Tuning a nanobody against a desulfoferrodoxin domain

A lysine stands on a strand of this target, its long, positively charged side chain a short way along the sequence from an aspartate in the next loop. The target is a desulfoferrodoxin ferrous iron-binding domain-containing protein from Nitrospirota, possibly just one domain of it, and the binder is a nanobody. Every structure and binding verdict here comes from computation, with no experiment behind it.

Target sequence: MNRLSSRESPSALEQKHVPAIKAPDTVQAGAWFDVRINVGFMQEHPSTPEHWITKIKLLIDGSEAAESEFKKGGITSSNTVLSIKLASNARLEAIEHCNLHGTWISDPVDIKVT

Starting nanobody: QVQLVESGGGLVQAGGSLRLSCAASGRTLSTYTMGWFRQAPGKEREFVAAINRKDGSTYYADSVKGRFTISRDNAKNTVYLQMNSLKPEDTAVYYCAANDYRMSGYTRTDFDYWGQGTQVTVSS

Predicted starting complex, target first:
Amino acid sequence: MNRLSSRESPSALEQKHVPAIKAPDTVQAGAWFDVRINVGFMQEHPSTPEHWITKIKLLIDGSEAAESEFKKGGITSSNTVLSIKLASNARLEAIEHCNLHGTWISDPVDIKVT
Amino acid sequence: QVQLVESGGGLVQAGGSLRLSCAASGRTLSTYTMGWFRQAPGKEREFVAAINRKDGSTYYADSVKGRFTISRDNAKNTVYLQMNSLKPEDTAVYYCAANDYRMSGYTRTDFDYWGQGTQVTVSS
Repeated sequence: MNRLSSRESPSALEQKHVPAIKAPDTVQAGAWFDVRINVGFMQEHPSTPEHWITKIKLLIDGSEAAESEFKKGGITSSNTVLSIKLASNARLEAIEHCNLHGTWISDPVDIKVT
Repeated sequence: QVQLVESGGGLVQAGGSLRLSCAASGRTLSTYTMGWFRQAPGKEREFVAAINRKDGSTYYADSVKGRFTISRDNAKNTVYLQMNSLKPEDTAVYYCAANDYRMSGYTRTDFDYWGQGTQVTVSS
């Protein structure tokens, strides 16, 4: 599984494949909120019939919670929005699979629950 | 909510320098990750630079690294883009952008608030 190796000088492959998470810093316990996941963290990943992001997974504290599967390259984009709720502080990670460049995991994002 | 107004654009000779300013109002700038994007005619808006609200870390597009510097002045509620060694290919409308969510990405879809833009033209 691939991950960001350098924040200062990410490769072109890392810029397009490391997933990015966008979520609130703090949420209320039991309240629904949105998590946006985009591929990649500095440049958008293309989508063509030959080259696209086939799936995105959300991990909560290292466990798979939800998955979006993209079955049609050139038609589906490289992002998803997943609504979740949390009872306590959690660490979010995203995993994506590219049909040509393999599987990539994001840096973690910590959510505070109040 | 936060309003962003860019200034400092203009016409400059290749090899020259320019400093763009983005004044924020309505909210304190320190609660936002700030970015600069640019859009040349016929092209998509592209990332230029960002400064993360949490740790102050900076990120630069490969095409501007070493030439441009993003900074902020919290007392003036303003973010800057110092542009040195300007090239004709830097010609674009430059946009200031902001986001107050936790984020690990710096593409245009990661930013929620945008300024109107300021034109930078670099002549040969």

Numbering runs sequentially along each chain, without an antibody scheme. All mutations are in the binder, and each trial is made on the running best and compared with it.

At the start, the binder's CDR3 loop forms backbone hydrogen bonds with the target's Ile21, Ala23 and Phe41, and salt bridges with its Lys22 and Glu44. In CDR2, the binder's Arg53 pairs with the target's Asp25. The framework joins in, with Phe47, Asp62 and Lys65 meeting the target's Met42, Gln15 and Glu8 respectively.

Q: Should I worry that aspartate 100 to glutamate, with aspartate 112 to glycine, might wreck binding?

A: Binding is predicted to worsen, so the starting design stays. Glycine cannot keep Asp112's salt bridge to the target's Lys22, and the binder's Tyr101 loses contact with the target's Pro24. Position 100 goes from grazing the target's Asp25 to no lasting contact. The missing charge pair is the likelier cause, though the mutations come together.

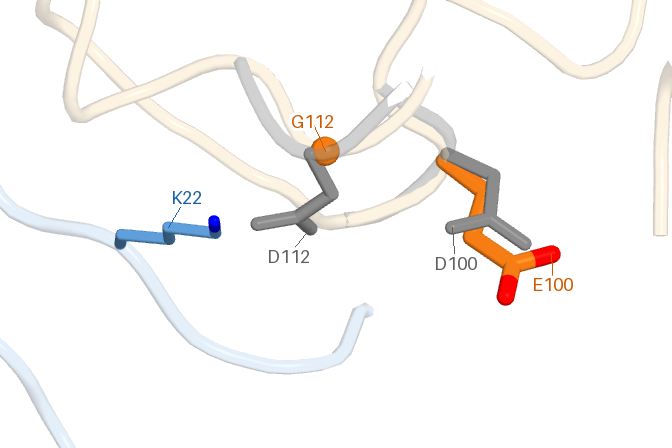
Aspartate 112 to glycine and aspartate 100 to glutamate near the target's Lys22, with old side chains gray, new ones orange and target residues blue. Here and below, any dashes link polar atoms that lie close in one sampled model; some don't hold up in repeat predictions, and the text doesn't count them.

Q: Does arginine 108 to lysine make the nanobody bind more tightly or more loosely?

A: Neither; predicted binding is about the same, and arginine stays. Arg108 forms a salt bridge with the target's Glu44, which the shorter lysine only brushes. That bridge appears to be worth little.

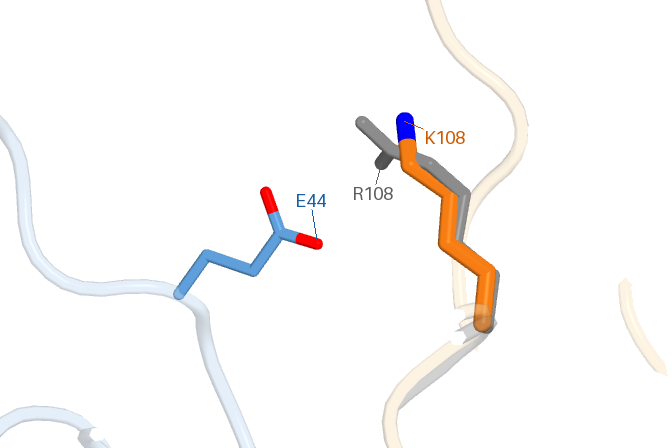
Arginine 108 to lysine beside the target's Glu44.

Q: Does arginine 102 to asparagine impair binding?

A: No, it improves predicted binding and becomes the running best. Asparagine keeps the backbone hydrogen bond to the target's Ala23 and the packing against its Asp25 and Val109. It adds a hydrogen bond to the backbone of the target's Asp110, while the binder's Tyr59 gains contact with the target's Met42. A compact amide plausibly suits this stretch of exposed backbone.

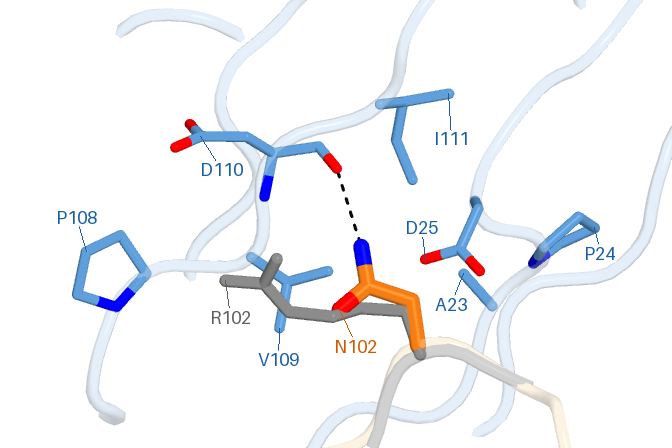
Arginine 102 to asparagine among the target's Ala23, Asp25, Val109 and Asp110.

Q: Would serine 104 to threonine, with aspartate 110 to asparagine, give a stronger or weaker binder?

A: Stronger, by prediction, and both mutations are carried forward. Threonine preserves serine's hydrogen bonding to the backbone of the target's Ile21 and, with its extra methyl group, also packs against the target's Asp107. The binder's Asn110 bonds to the target's Asn38 as aspartate did, and the binder's Thr107 now does too, although Tyr59 loses its Met42 contact. Closer packing or the removed charge could each account for the gain.

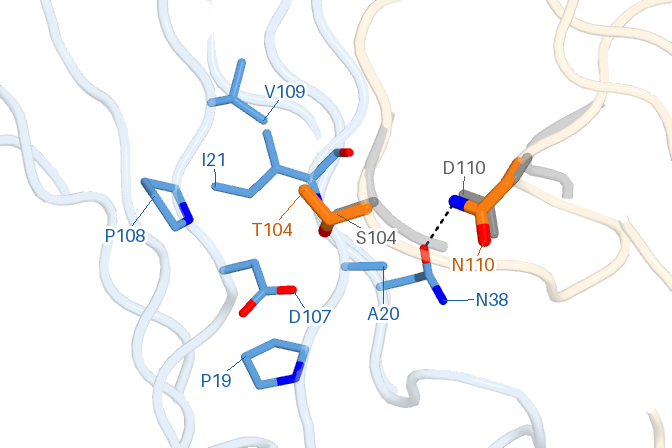
Serine 104 to threonine and aspartate 110 to asparagine, with the target's Ile21, Asn38 and Asp107.

Q: Is binding lost with threonine 104 to arginine and glycine 105 to arginine?

A: Predicted binding falls steeply, and the pair is dropped. Thr104 lies against the target's Ile21 and Asp107, and Gly105 just skims its Ala20 and Phe41. With the arginines, no reliable bound arrangement emerges. Long, charged side chains probably cannot fit where the backbones run so close.

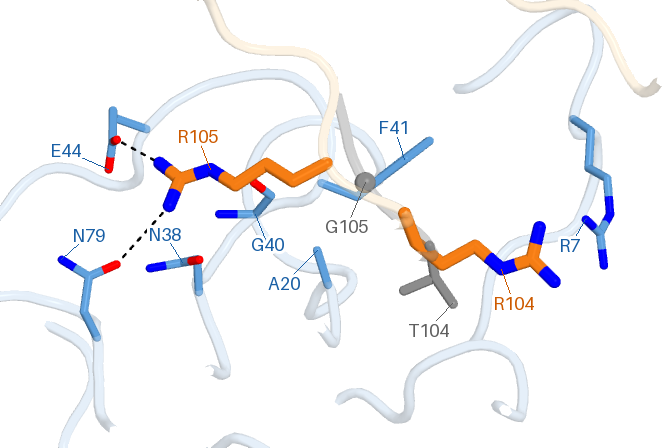
Threonine 104 and glycine 105 each changed to arginine, near the target's Ala20 and Phe41.

Q: I'm worried about aspartate 100 to glutamate combined with arginine 108 to serine. Should I be?

A: No, they seem to leave predicted binding alone, and neither is kept. Either acid at 100 merely grazes the target's Asp25. Serine gives up the salt bridge to the target's Glu44, but the binder's Thr109 gains a hydrogen bond there, and the binder's own Glu44 no longer sits near that like charge. Glu100 being tolerated here points further toward Asp112 as the loss that mattered earlier.

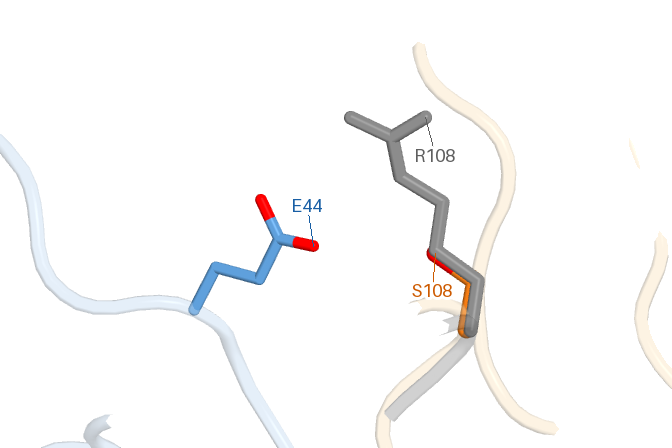
Arginine 108 to serine beside the target's Glu44.

Q: Is the grip tighter or looser with asparagine 102 to lysine and methionine 103 to leucine?

A: It is predicted to be about equal, so the running best stands. Lysine reproduces asparagine's contacts, including the hydrogen bond to the backbone of the target's Asp110. Leucine rests against the target's Lys22 as methionine does, presumably because either nonpolar side chain suits a lysine's hydrocarbon stem.

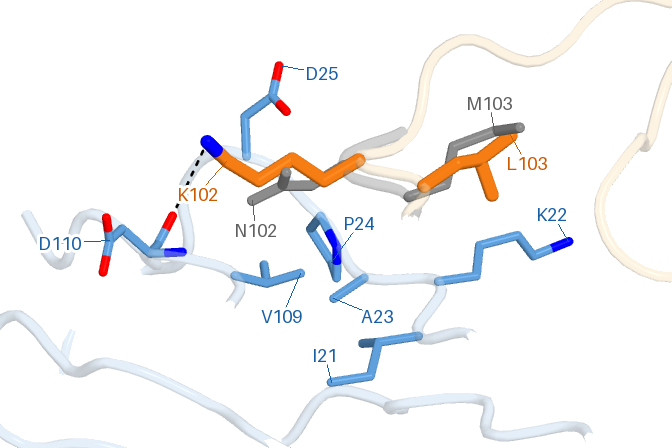
Asparagine 102 to lysine and methionine 103 to leucine, with the target's Lys22, Ala23 and Asp110.

Q: Does threonine 109 to asparagine harm binding?

A: No, modelled binding is left intact, and threonine stays. Thr109 only brushes the target's Lys22, Asn38, Glu44 and Asn79, whereas asparagine packs against Asn38. Meanwhile the binder's Met103 loses contact with Lys22, and its Thr107 loses the bond to Asn38. The gain and losses may simply cancel.

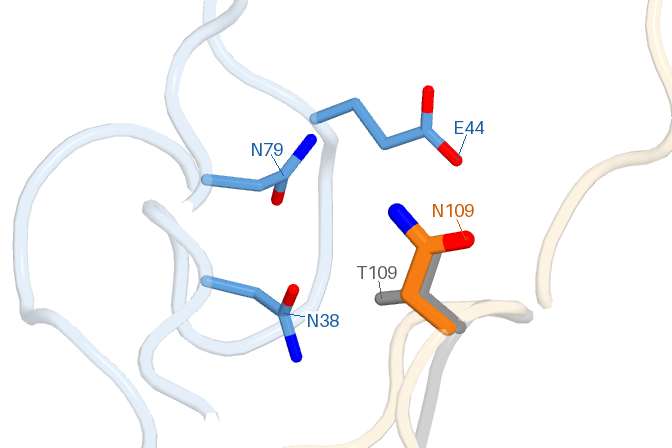
Threonine 109 to asparagine near the target's Asn38, Glu44 and Asn79.

Q: With asparagine 102 to isoleucine and phenylalanine 111 to valine, would you call the binder stronger or weaker?

A: Much weaker in the prediction, and both are discarded. Isoleucine keeps the backbone bond to the target's Ala23 and adds packing on its Pro24, but has no polar group for the target's Asp110 backbone. Phe111 has no lasting target contact, valine grazes the target's Lys22, and the binder's Asn110 gains a backbone bond to that lysine. These modest shifts don't explain so large a drop. Phe111 may support the CDR3 loop from within, but it is not tested alone.

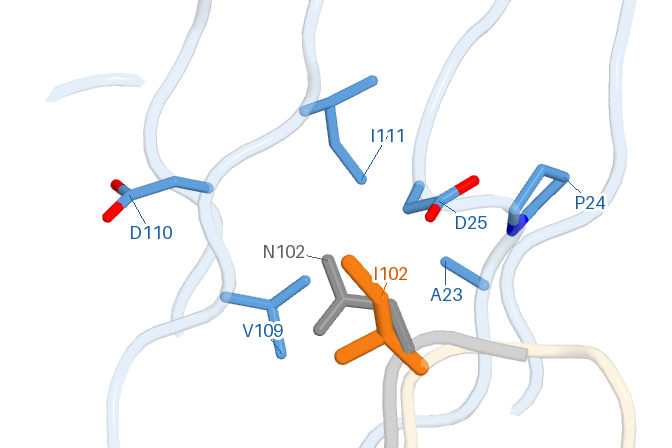
Asparagine 102 to isoleucine among the target's Ala23, Pro24, Val109 and Asp110.

Q: Is binding lost with arginine 108 to histidine?

A: No, it is predicted to be preserved, and the running best is unchanged. Histidine replaces the salt bridge to the target's Glu44 with a hydrogen bond and packing, so a full positive charge seems unnecessary.

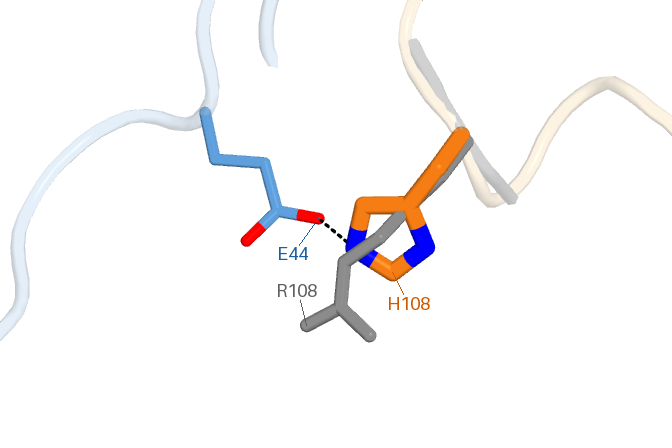
Arginine 108 to histidine beside the target's Glu44.

Q: Should I fear for binding with threonine 109 to glutamate?

A: No, the prediction hardly moves, and threonine stays again. Glutamate turns light touches into packing on the target's Asn38 and a hydrogen bond to its Asn79. It also brings a negative charge near the target's Glu44, and the binder's Met103 loses its Lys22 contact, which may offset the benefit.

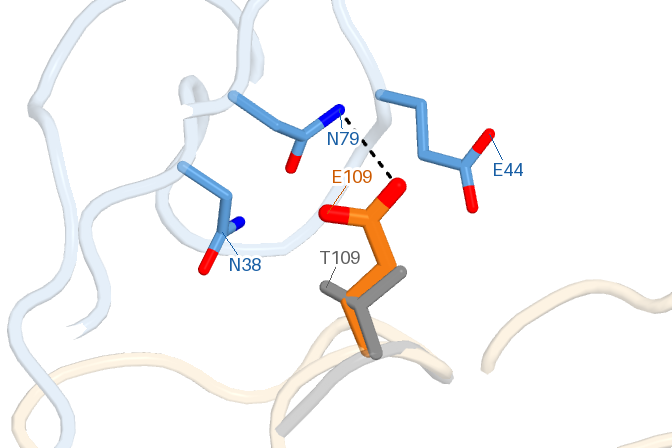
Threonine 109 to glutamate among the target's Asn38, Glu44 and Asn79.

Q: Do asparagine 102 to tyrosine and threonine 104 to serine tighten or loosen binding?

A: They are predicted to loosen it, so neither is kept. Tyrosine retains the backbone bond to the target's Ala23 and gains one to its Asp25, but only packs against the target's Asp110, where asparagine makes a hydrogen bond. Serine still bonds to the target's Ile21 but loses the packing on its Asp107. Each undoes a contact from an earlier gain, so either could be responsible.

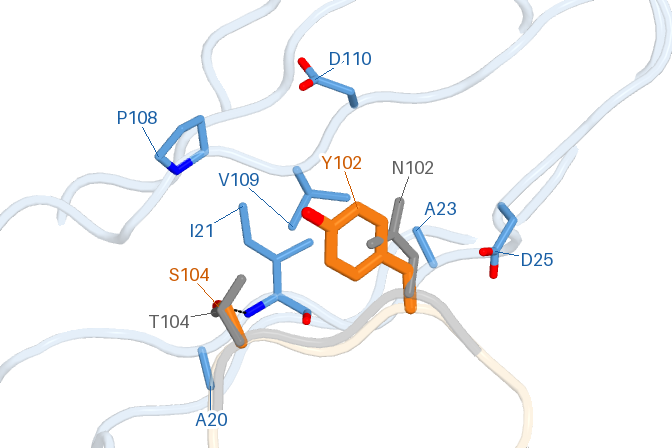
Asparagine 102 to tyrosine and threonine 104 to serine, with the target's Ile21, Ala23, Asp25 and Asp110.

Q: Does glycine 105 to tyrosine impair binding?

A: Yes, severely in the prediction, and glycine stays. Gly105 passes lightly over the target's Ala20 and Phe41, and with tyrosine the complex cannot be placed with confidence. This mutation comes alone, so position 105 is enough to cause the damage. As the arginine pair hinted, the spot probably lacks room for bulk or needs glycine's backbone flexibility.

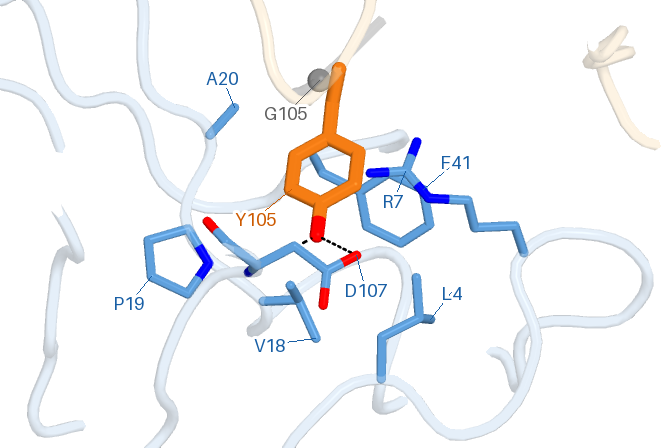
Glycine 105 to tyrosine near the target's Pro19, Ala20 and Phe41.

Q: Would arginine 108 to tyrosine make a stronger or weaker binder?

A: Neither; it is computed to be comparable, and is not adopted. Tyrosine makes only glancing contact with the target's Glu44, so the salt bridge goes, as does the closeness of the binder's Glu44 to that same acid. With lysine, serine and histidine also tolerated, position 108 looks permissive.

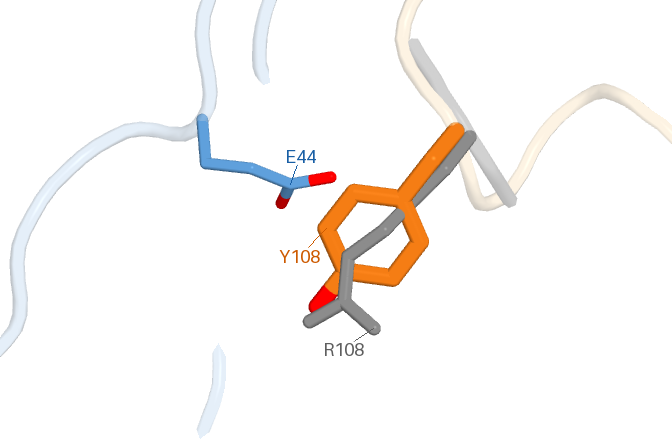
Arginine 108 to tyrosine beside the target's Glu44.

Q: Is binding lost with arginine 53 to glutamine and tyrosine 101 to aspartate?

A: No, predicted binding holds, and the running best stays. Glutamine drops the salt bridge to the target's Asp25. Aspartate keeps tyrosine's contacts with the target's Lys22 and Ala23 but misses Pro24. Either the lost contacts matter little, or an acid near Lys22 compensates.

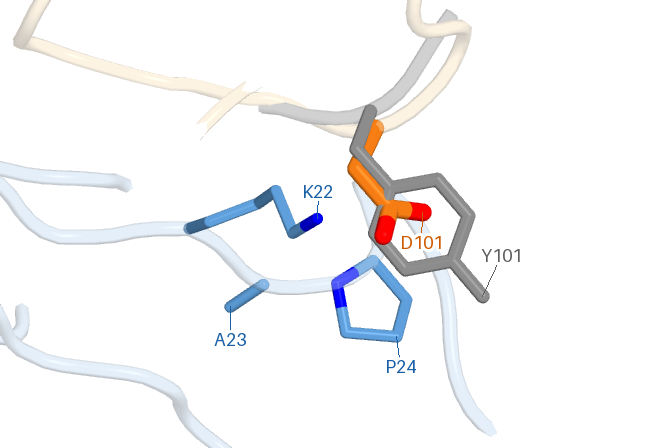
Tyrosine 101 to aspartate along the target's Lys22, Ala23 and Pro24.

Q: Might tyrosine 59 to valine, with asparagine 99 to aspartate, wreck binding?

A: No, they are expected to enhance it, and both join the running best. Tyr59 leans on the target's Arg7 and Phe41, while valine settles against the nonpolar Phe41 and Met42. Asn99 hardly reaches the target's Lys22, but aspartate packs against it and forms a salt bridge.

Elsewhere, the binder's Thr109 bonds to the target's Asn38, its Asn110 makes a backbone bond to Lys22, and its Asp112 gains a salt bridge to the target's Arg36. Asn102 loses its bond to the target's Asp110, so that bond is apparently not essential. Both mutations make chemical sense, and the credit cannot be divided.

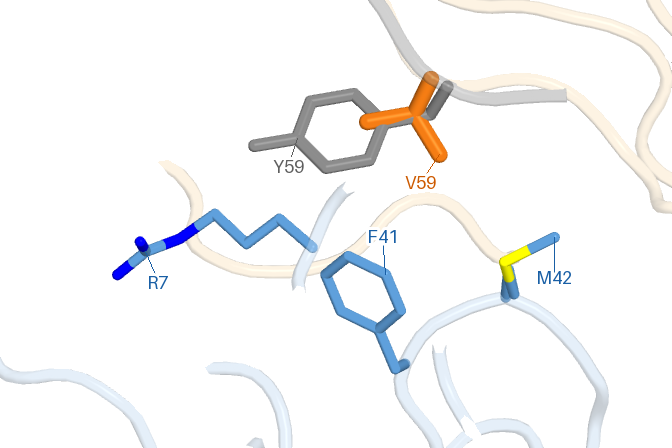
Tyrosine 59 to valine beside the target's Arg7, Phe41 and Met42.

Q: Is binding tighter or looser with asparagine 102 to glycine and tyrosine 106 to lysine?

A: Far looser, the prediction says, and both are set aside. Asn102 makes a backbone bond to the target's Ala23 and packs on its Val109, and Tyr106 both bonds to the backbone of the target's Phe41 and packs against it. The variant yields no dependable bound structure. Glycine may slacken the loop and lysine may be a poor substitute for an aromatic ring, but neither is isolated.

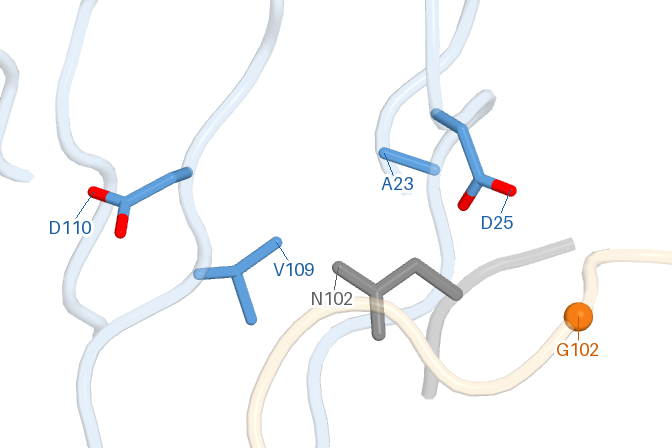
Asparagine 102 to glycine near the target's Ala23, Asp25, Val109 and Asp110.

The best design overall carries tyrosine 59 to valine, asparagine 99 to aspartate, arginine 102 to asparagine, serine 104 to threonine and aspartate 110 to asparagine. It is predicted to bind far better than the start, with a confidently modelled interface in which the binder's Lys54 also joins Arg53 at the target's Asp25.

Final nanobody: QVQLVESGGGLVQAGGSLRLSCAASGRTLSTYTMGWFRQAPGKEREFVAAINRKDGSTVYADSVKGRFTISRDNAKNTVYLQMNSLKPEDTAVYYCAADDYNMTGYTRTNFDYWGQGTQVTVSS

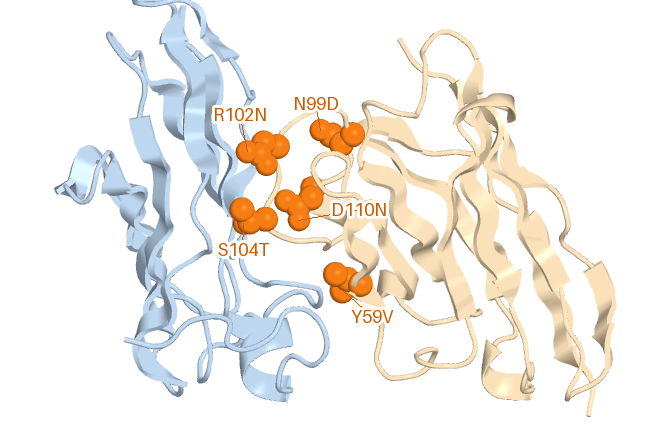
The final complex, with the target pale blue, the binder pale orange and side chains that differ from the start as orange spheres.

So what does this target want? The predictions favor a CDR3 that lies close along it, with binder positions 102, 104 and 106 bonding to the backbone of the target's Ala23, Ile21 and Phe41. The best version has a hydrogen-bonding side chain at 102, threonine at 104, glycine at 105 and an aromatic ring at 106. Binder acids at 99 and 112 complement the target's Lys22 and Arg36, a neutral amide at 110 meets its Asn38, and nonpolar side chains at 47 and 59 cover the patch formed by its Phe41 and Met42. Positions 108 and 109 accept varied side chains with little predicted effect.

The clearest thing to avoid is bulk at binder position 105. The predictions also disfavor variants that remove the acid at 112, shrink Phe111, replace Tyr106, put arginine at 104, or put isoleucine, tyrosine or glycine at 102, though each of those warnings comes from a paired mutation.